User: A lone tryptophan sits among the aromatic strand residues of my target, a cold shock domain-containing protein from Gammaproteobacteria. How does my nanobody meet that surface?

Target: MLTAVLLTSTTSAPADDEDEDEETAEYDSDDFEEGTVKWFNTKKGYGFITRDQGDDIFVHFRNIKGQGRRSLNDGQKVTYVVIEGDKGLQADHVSPLG

Starting nanobody: EVQLVESGGGLVQPGGSLTLSCAASGFTSRIVDYAWYRQAPGKKRELVAGVDLFGDTRYMDSVKGRFTISRDNAKNSVYLQMNSLRAEDTAVYYCAATEITPDRGIIDYWGQGTLVTVSS

Predicted structure:
Amino acid sequence: MLTAVLLTSTTSAPADDEDEDEETAEYDSDDFEEGTVKWFNTKKGYGFITRDQGDDIFVHFRNIKGQGRRSLNDGQKVTYVVIEGDKGLQADHVSPLG
Amino acid sequence: EVQLVESGGGLVQPGGSLTLSCAASGFTSRIVDYAWYRQAPGKKRELVAGVDLFGDTRYMDSVKGRFTISRDNAKNSVYLQMNSLRAEDTAVYYCAATEITPDRGIIDYWGQGTLVTVSS
């Protein structure tokens, strides 16, 4: 019995549609950008990332991957996706590059 | 220049209700937080309620369940619905807003205050 192998079947085939075929969790790898934290205020829980294209994008601690109150360091390299909405552009799924 | 203008204060009987409004104008970047503070004579100014960019709210314990903060981003406004008012809610109420910019600008703005008096 290959329990570990079966667990890899949960590796998430990126789905090909809304019916979840694996890496379709929320975002494709193609949606991720790289950038550098411009500043992050740990007490307030937000800051900005400078995108590689040069403009700045807002980041809140809730959108940093991890548990609890997440934070970033100034100058830290990160990956993230850009989400759009009525509130404007912001970074999501923010994590260390690497 | 940024201005916060409060309105809706006044005299009300215990158990009554009031809605405070605050309109923000003149900002050039993103407002991340709105809050209402209050100050009664001889007391320190205290946070009453806050709402962040995502709509998450927080309240001081003594107003929880009675007061509701909300924001309307299209109108750049924040509101405080105050129900079941008590004498101890008598205070000047201040609107506050926090603007941020990519150049490390975290800037707090304050309104002039609106008086709420709860009295028989």
């Amino acid at each position: 019995m290959l329990t570990a192998v079966l667990l890899t079947s949960t590796t998430s085939a990126p789905a090909d549609d809304e019916d979840e075929d694996e890496e379709t969790a929320e975002y494709d790898s193609d949606d991720f950008e790289e950038g550098t934290v411009k500043w992050f205020n740990t007490k307030k829980g937000y800051g900005f990332i400078t995108r590689d294209q040069g403009d700045d994008i807002f980041v809140h601690f809730r959108n940093i991957k991890g548990q609890g109150r997440r934070s970033l360091n100034d100058g830290q390299k990160v990956t993230y996706v850009v989400i759009e909405g009525d509130k404007g552009l912001q970074a999501d799924h923010v994590s260390p590059l690497g | 220049e940024v201005q916060l203008v409060e309105s809706g204060g006044g005299l009300v009987q215990p158990g009554g209700s009031l809605t405070l409004s605050c309109a923000a104008s003149g900002f050039t970047s993103r407002i991340v937080d709105y809050a209402w503070y209050r100050q009664a004579p001889g007391k320190k100014r205290e946070l009453v309620a806050g709402v962040d960019l995502f709509g998450d709210t927080r309240y001081m314990d003594s107003v929880k369940g009675r007061f509701t903060i909300s924001r309307d981003n299209a109108k750049n406004s924040v509101y405080l619905q105050m129900n079941s008012l008590r004498a101890e809610d008598t205070a000047v109420y201040y609107c506050a807003a926090t603007e941020i910019t990519p150049d490390r600008g975290i800037i707090d703005y304050w309104g002039q205050g609106t008086l709420v008096t709860v009295s028989s």

Advisor: The binder's CDR3 covers that tryptophan, W39, and the target's nearby Y46, F48 and F58. CDR1 also reaches Y46 and F58, while CDR2 meets target H60 and R62. Numbering runs sequentially along each chain, without an antibody scheme.

All structures here are modelled and all binding effects computed from them, not measured. Each mutant is compared with the reference, meaning the best design so far.

User: Is the binder mutation L53E expected to enhance or reduce affinity?

Advisor: It is expected to do neither, so the starting design remains the reference. In CDR2, L53 only grazes target F58, whereas glutamate packs against that ring. The cost of placing a charge beside an aromatic surface may offset the closer fit.

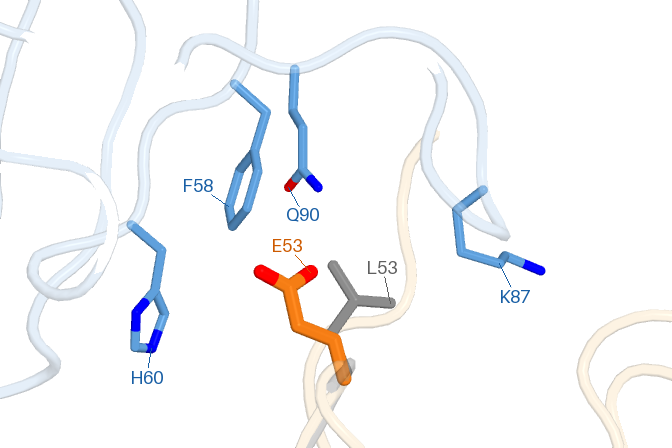
L53E near target F58, H60, K87 and Q90, with the old side chain gray, the new one orange and target residues blue. Throughout, dashed lines are the polar contacts of just the one model drawn; a bond that most other predictions lack is treated as absent in the text.

User: My colleague thinks D33R binds more poorly than the reference. Do the predictions agree or disagree?

Advisor: They agree, and the mutation is dropped. D33 in CDR1 lightly brushes target Y46. Arginine finds no lasting partner and the binder shifts, suggesting that a long, positive side chain fits poorly here.

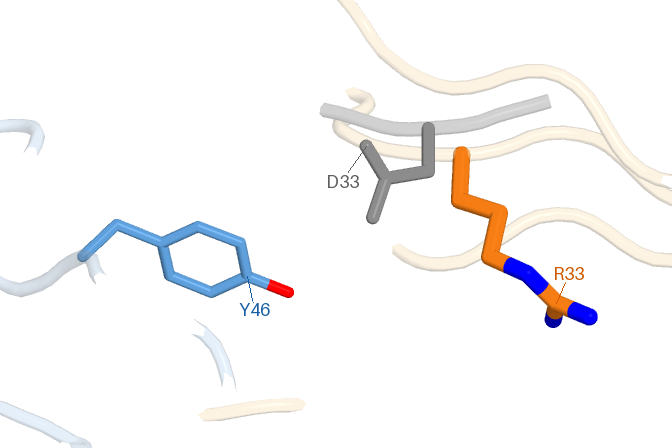
D33R beside target Y46.

User: Is binding lower or higher after V32Y?

Advisor: Predicted binding is lower. V32 in CDR1 rests against target Y46, but with tyrosine the binder cannot be placed reliably. The larger ring may not fit where the compact valine does, and valine stays.

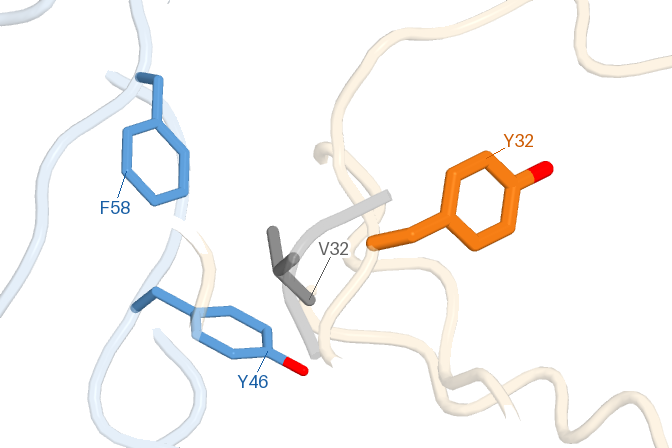
V32Y laid onto the reference pose, with target Y46 and F58.

User: Describe the change in predicted affinity from I31R/L53V.

Advisor: Predicted affinity rises, and this mutant becomes the reference. I31 in CDR1 has no stable contact, whereas arginine lies against target F58 and K87 and hydrogen bonds to the backbone of target L89. In CDR2, position 53 trades a glancing contact with F58 for one with K87.

The pose also moves. Binder R30 gives up its own contacts with F58 and L89, and binder V32 leaves target Y46. Meanwhile, binder D33 gains a hydrogen bond to Y46 and binder F54 settles against F58. Arginine plausibly suits this spot because it offers both a long stem for packing and a hydrogen-bonding tip, but this mutant alone cannot divide the credit.

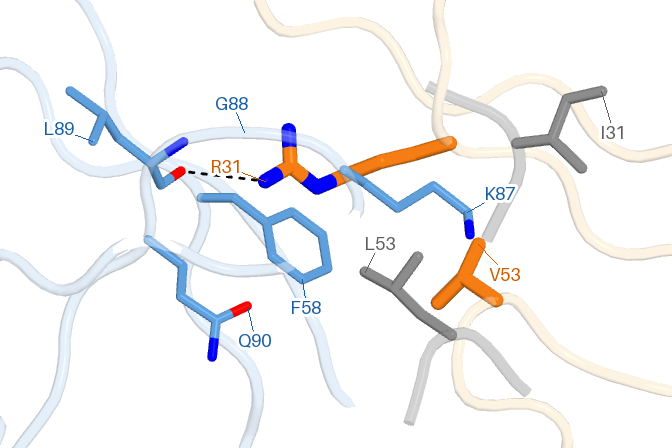
I31R/L53V with target F58, K87, G88, L89 and Q90.

User: Should D108E be affinity-enhancing or affinity-reducing?

Advisor: Neither, by prediction, and it is not kept. This CDR3 position makes no persistent contact with either acid, so the extra methylene presumably has little to act on.

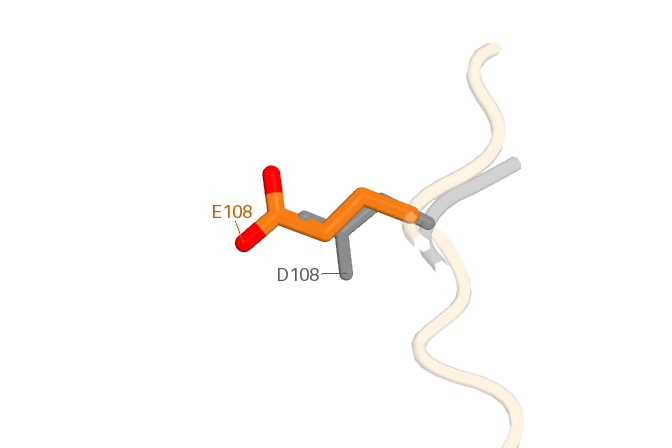
D108E, with no target residue close enough to draw.

User: A colleague expects P102N to bind more strongly than the reference. What is your opinion?

Advisor: It is predicted to bind far more weakly. P102 in CDR3 nestles against target F48 and D56, and its backbone hydrogen bonds to target W39. The asparagine mutant has no dependable pose. Proline probably supplies both a compact nonpolar surface and a backbone restraint that shapes the loop.

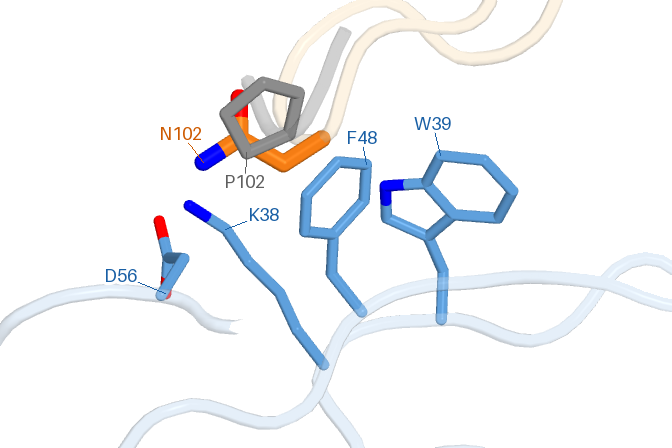
P102N laid onto the reference pose, with target K38, W39, F48 and D56.

User: And after P102F, is binding lower or higher?

Advisor: Much lower in the prediction, so proline stays. No trustworthy arrangement replaces its contacts with target W39, F48 and D56. Since a nonpolar replacement also fares badly, hydrophobicity alone seems insufficient, and size or loop shape probably matters.

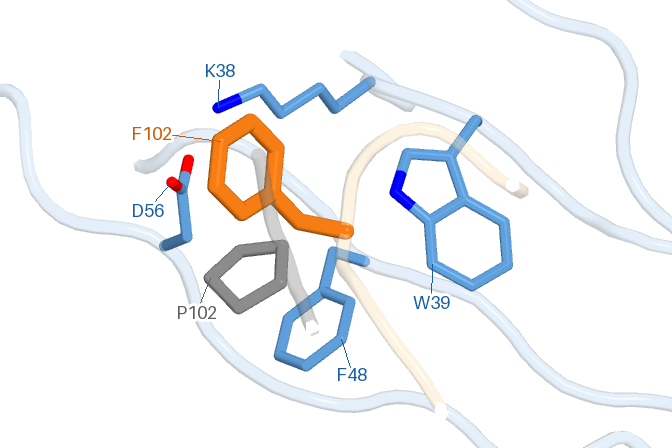
P102F overlaid on the reference pose, beside target K38, W39, F48 and D56.

User: What happens to predicted affinity with T57I?

Advisor: It rises, and T57I joins I31R/L53V in the reference. Neither threonine nor isoleucine at this CDR2 position keeps in touch with the target, so the contacts do not explain the gain.

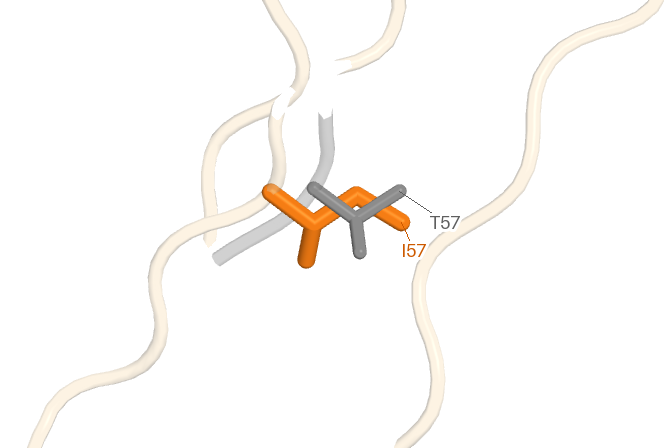
T57I, with no target residue within drawing distance.

User: Is R31E/D103Y expected to strengthen or weaken binding?

Advisor: It is expected to weaken it greatly, and is discarded. In the reference, binder R31 engages target F58, K87 and L89, while D103 in CDR3 forms a salt bridge with target K38. The mutant reverses one charge, removes the other and yields no convincing pose. Either change could be responsible, or both.

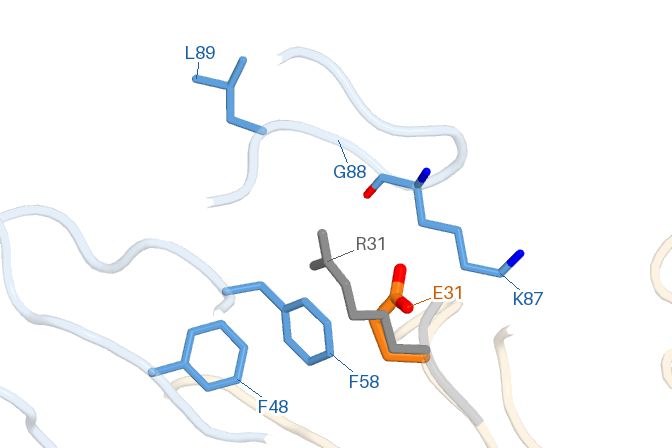
R31E from the double mutant, laid onto the reference pose near target F48, F58, K87 and L89.

User: My colleague and I disagree over R31I. Does it bind more poorly than the reference or not?

Advisor: It is predicted to bind far more poorly. Restoring isoleucine removes the contacts with target F58, K87 and L89, and the pose shifts. Binder R30, V32 and F54 return to target F58, Y46 and R62, respectively. Binder V53 loses target K87, F54 loses F58, and binder T101 loses a backbone hydrogen bond to target W39. This isolates the value of R31, which seems to set how the whole binder sits, and it stays.

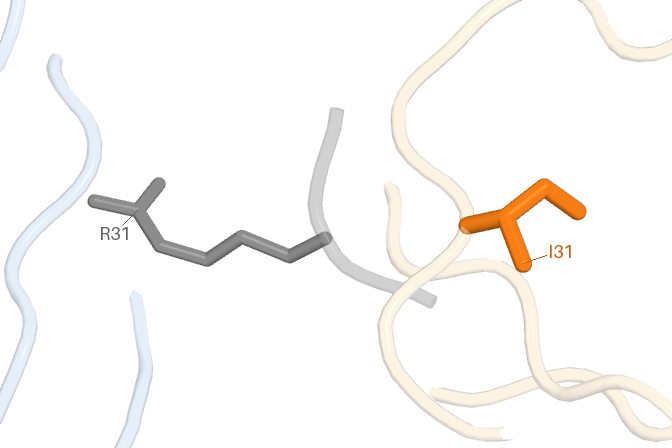
R31I with the old binder laid onto the new pose and no target residue near enough to draw.

User: Does V53I/G105P leave binding lower or higher?

Advisor: Lower, as modelled, so neither is kept. Binder position 53 moves from target K87 to Y46 and F58, and proline in CDR3 packs against target W39, which glycine only skims. However, W39 loses its packing with binder I100 and its hydrogen bond with the backbone of binder T101. Those losses may outweigh the new contacts, though neither mutation can be singled out.

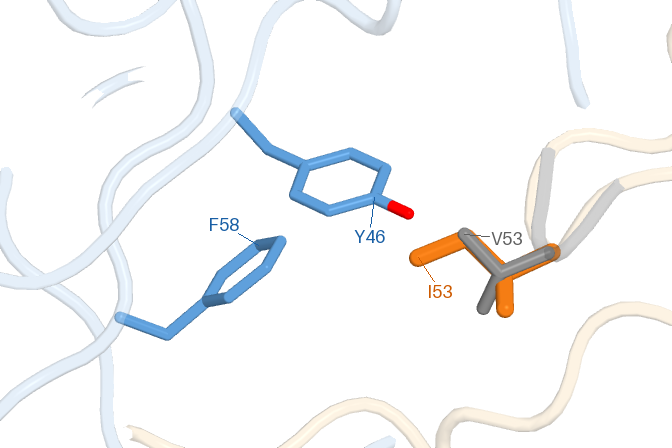
V53I from the double mutant, with the old binder laid onto the new pose near target Y46 and F58.

User: Describe the effect of P102R on predicted affinity.

Advisor: It falls steeply, and the reference stands. Proline's fit against target W39, F48 and D56 gives way to an uncertain pose, even though arginine could in principle pair with that aspartate. Polar, aromatic and charged replacements all fare badly, which points to proline's geometry.

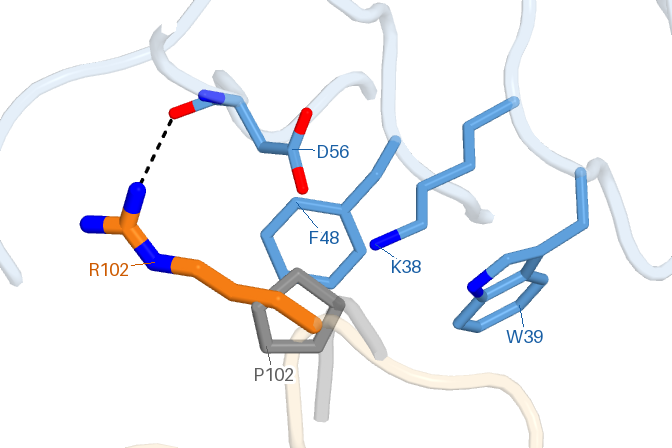
P102R with target K38, W39, F48 and D56.

User: Would you expect F54M to enhance affinity or reduce it?

Advisor: It is expected to enhance it, and the reference becomes I31R/L53V/F54M/T57I. F54 in CDR2 lies against target F58 and H60, whereas methionine keeps only H60. A flexible side chain may settle more easily beside the histidine than a rigid ring, but the contacts alone do not account for the improvement.

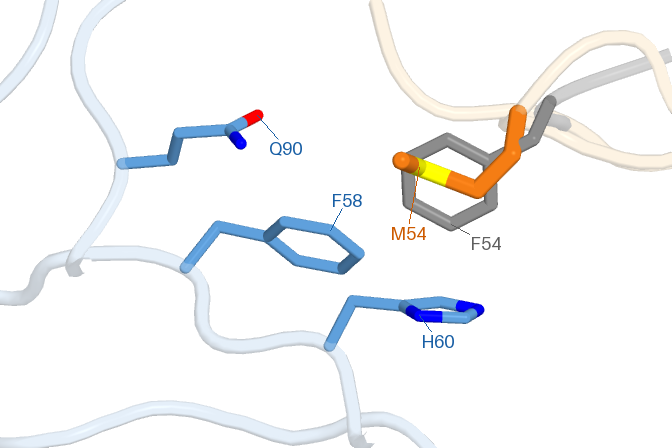
F54M near target F58, H60 and Q90.

User: My colleague guesses that D103Y binds about as well as the reference. Is that so?

Advisor: No, predicted binding is far weaker, so aspartate stays. Binder D103 forms a salt bridge with target K38, despite lying near the like charge of target D56. Tyrosine merely brushes both. Losing the ion pair apparently costs much more than relieving the repulsion returns.

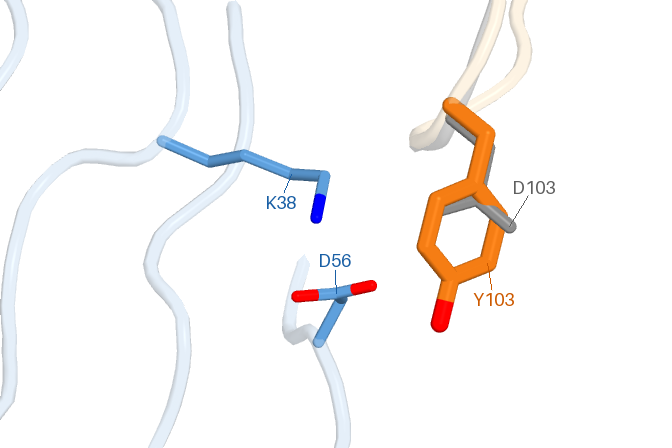
D103Y beside target K38 and D56.

User: Is binding higher or lower with I106Q?

Advisor: It is computed to be much lower, and the mutation is rejected. I106 in CDR3 sits against target W39, K44 and Y46, while glutamine holds none of them. Two aromatic rings and a lysine's hydrocarbon stem probably suit a branched nonpolar group better than an amide.

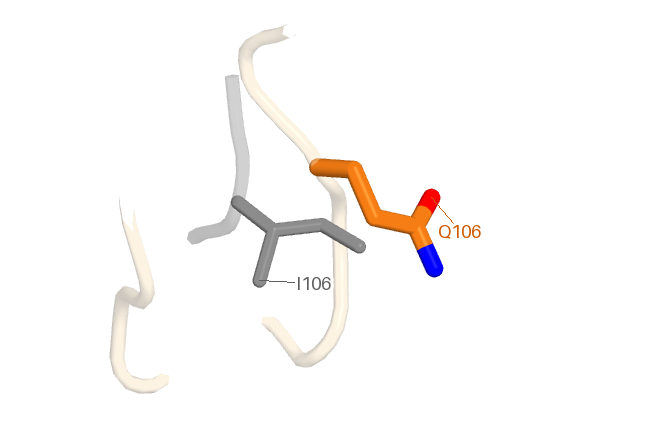
I106Q with the old binder laid onto the new pose and no target residue in drawing range.

User: How does predicted affinity respond to R31I now that the binder carries M54?

Advisor: It falls sharply again, so R31 is retained. Isoleucine manages only a faint contact with target K87, without arginine's hold on F58 and the L89 backbone. Binder R30, V32 and M54 pick up target F58, Y46 and R62, respectively, while binder V53 loses Y46. With either residue at position 54, the substitute contacts appear unable to compensate.

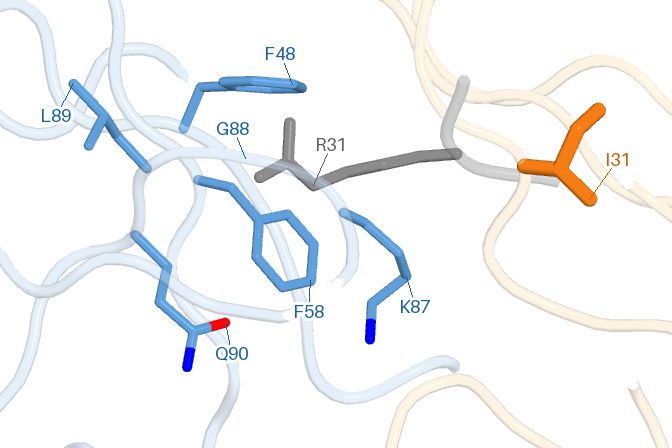
R31I among target F48, F58, K87, G88, L89 and Q90.

User: Is V32I/T98E expected to be enhancing or reducing?

Advisor: It is expected to be neither, leaving the reference unchanged. Binder position 32 has no regular partner before or after. T98 in CDR3 grazes target K44 and Y46, and glutamate there forms a salt bridge with K44. Binder I106 also gains target N41, but binder D33 loses its own bridge to K44.

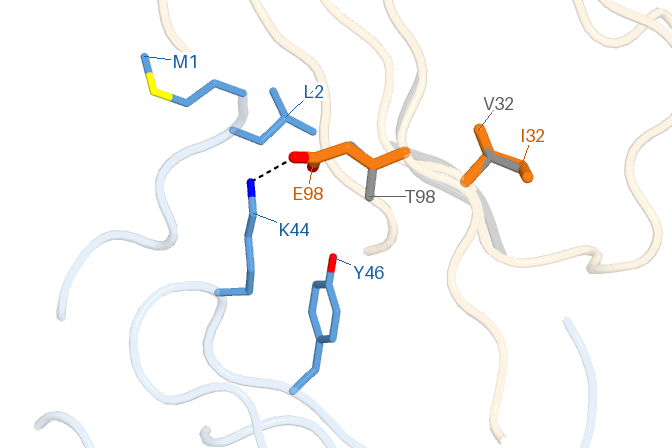
V32I/T98E with the old binder laid onto the new pose, near target M1, L2, K44 and Y46.

User: A colleague asks whether T101F/D103H binds more poorly or more strongly than the reference. What would you say?

Advisor: Far more poorly, according to the prediction, so it is set aside. In the reference CDR3, the T101 backbone hydrogen bonds to target W39 and D103 pairs with target K38. The mutant has no reliable placement. Losing the acid could be enough, as D103Y suggests, so the effect of T101F itself is unknown.

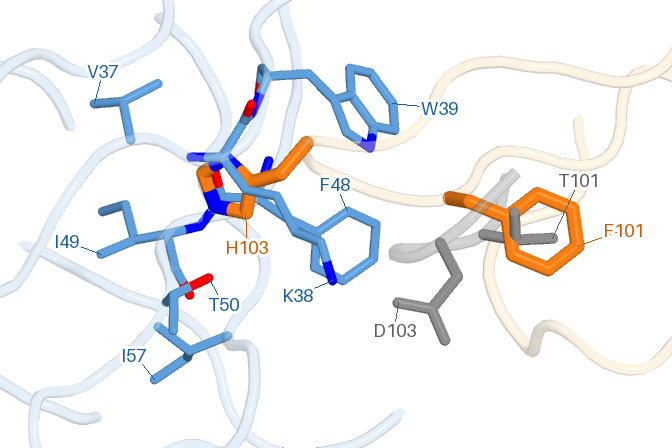
T101F/D103H laid onto the reference pose, with target residues including K38, W39 and F48.

User: Is binding lower or higher after T98E alone?

Advisor: Neither, as predicted binding is essentially the same, and the mutation is not adopted. Threonine's light contact with target K44 and Y46 again becomes a salt bridge to K44, and binder I106 gains target N41. Binder D33 again loses K44, so the lysine seems simply to exchange one acidic partner for another.

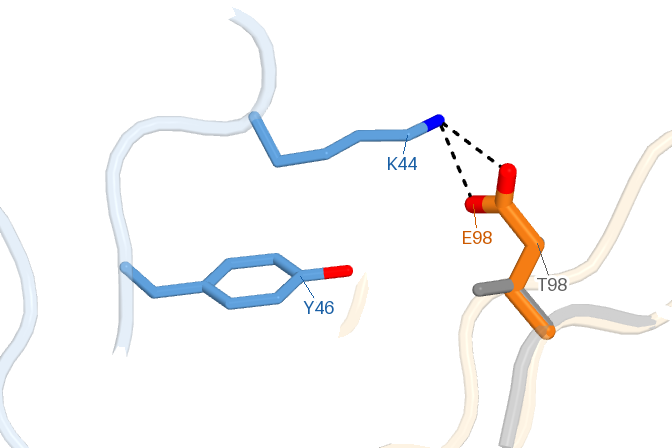
T98E beside target K44 and Y46.

User: Which design comes out best overall?

Advisor: The I31R/L53V/F54M/T57I mutant, which is predicted to bind far better than the start and has a confidently modelled interface.

Final nanobody: EVQLVESGGGLVQPGGSLTLSCAASGFTSRRVDYAWYRQAPGKKRELVAGVDVMGDIRYMDSVKGRFTISRDNAKNSVYLQMNSLRAEDTAVYYCAATEITPDRGIIDYWGQGTLVTVSS

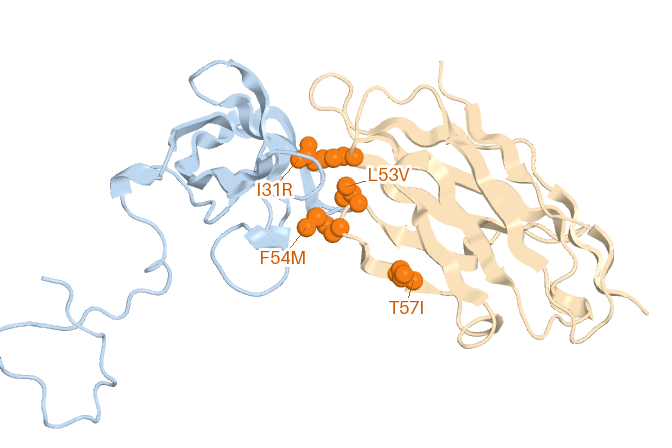
The final complex, with the target pale blue, the binder pale orange and the I31R/L53V/F54M/T57I side chains as orange spheres.

User: What does this target want from a binder?

Advisor: The predictions favor compact nonpolar side chains in CDR3 over the target's aromatic surface. Binder I100 and I106 cover target W39 and Y46, P102 fits against target F48, and the backbones of binder T101 and P102 hydrogen bond to W39. In CDR1 they favor arginine at position 31, spanning target F58, K87 and the L89 backbone.

Around that center, binder acids meet target bases: D103 with K38, D33 with K44, and binder D56 with R62, although no mutant probes that last pair. In CDR2, methionine at 54 is preferred to phenylalanine beside target H60, and isoleucine at 57 helps for reasons the contacts do not reveal. Binder V53 touches target Y46 and K87, but its own benefit is never isolated.

The predictions argue against replacing binder P102 or R31, removing the acid at 103, making 106 polar, or putting tyrosine at 32 or arginine at 33. They also show no reward for a new contact that displaces an existing one, such as another acid competing for target K44.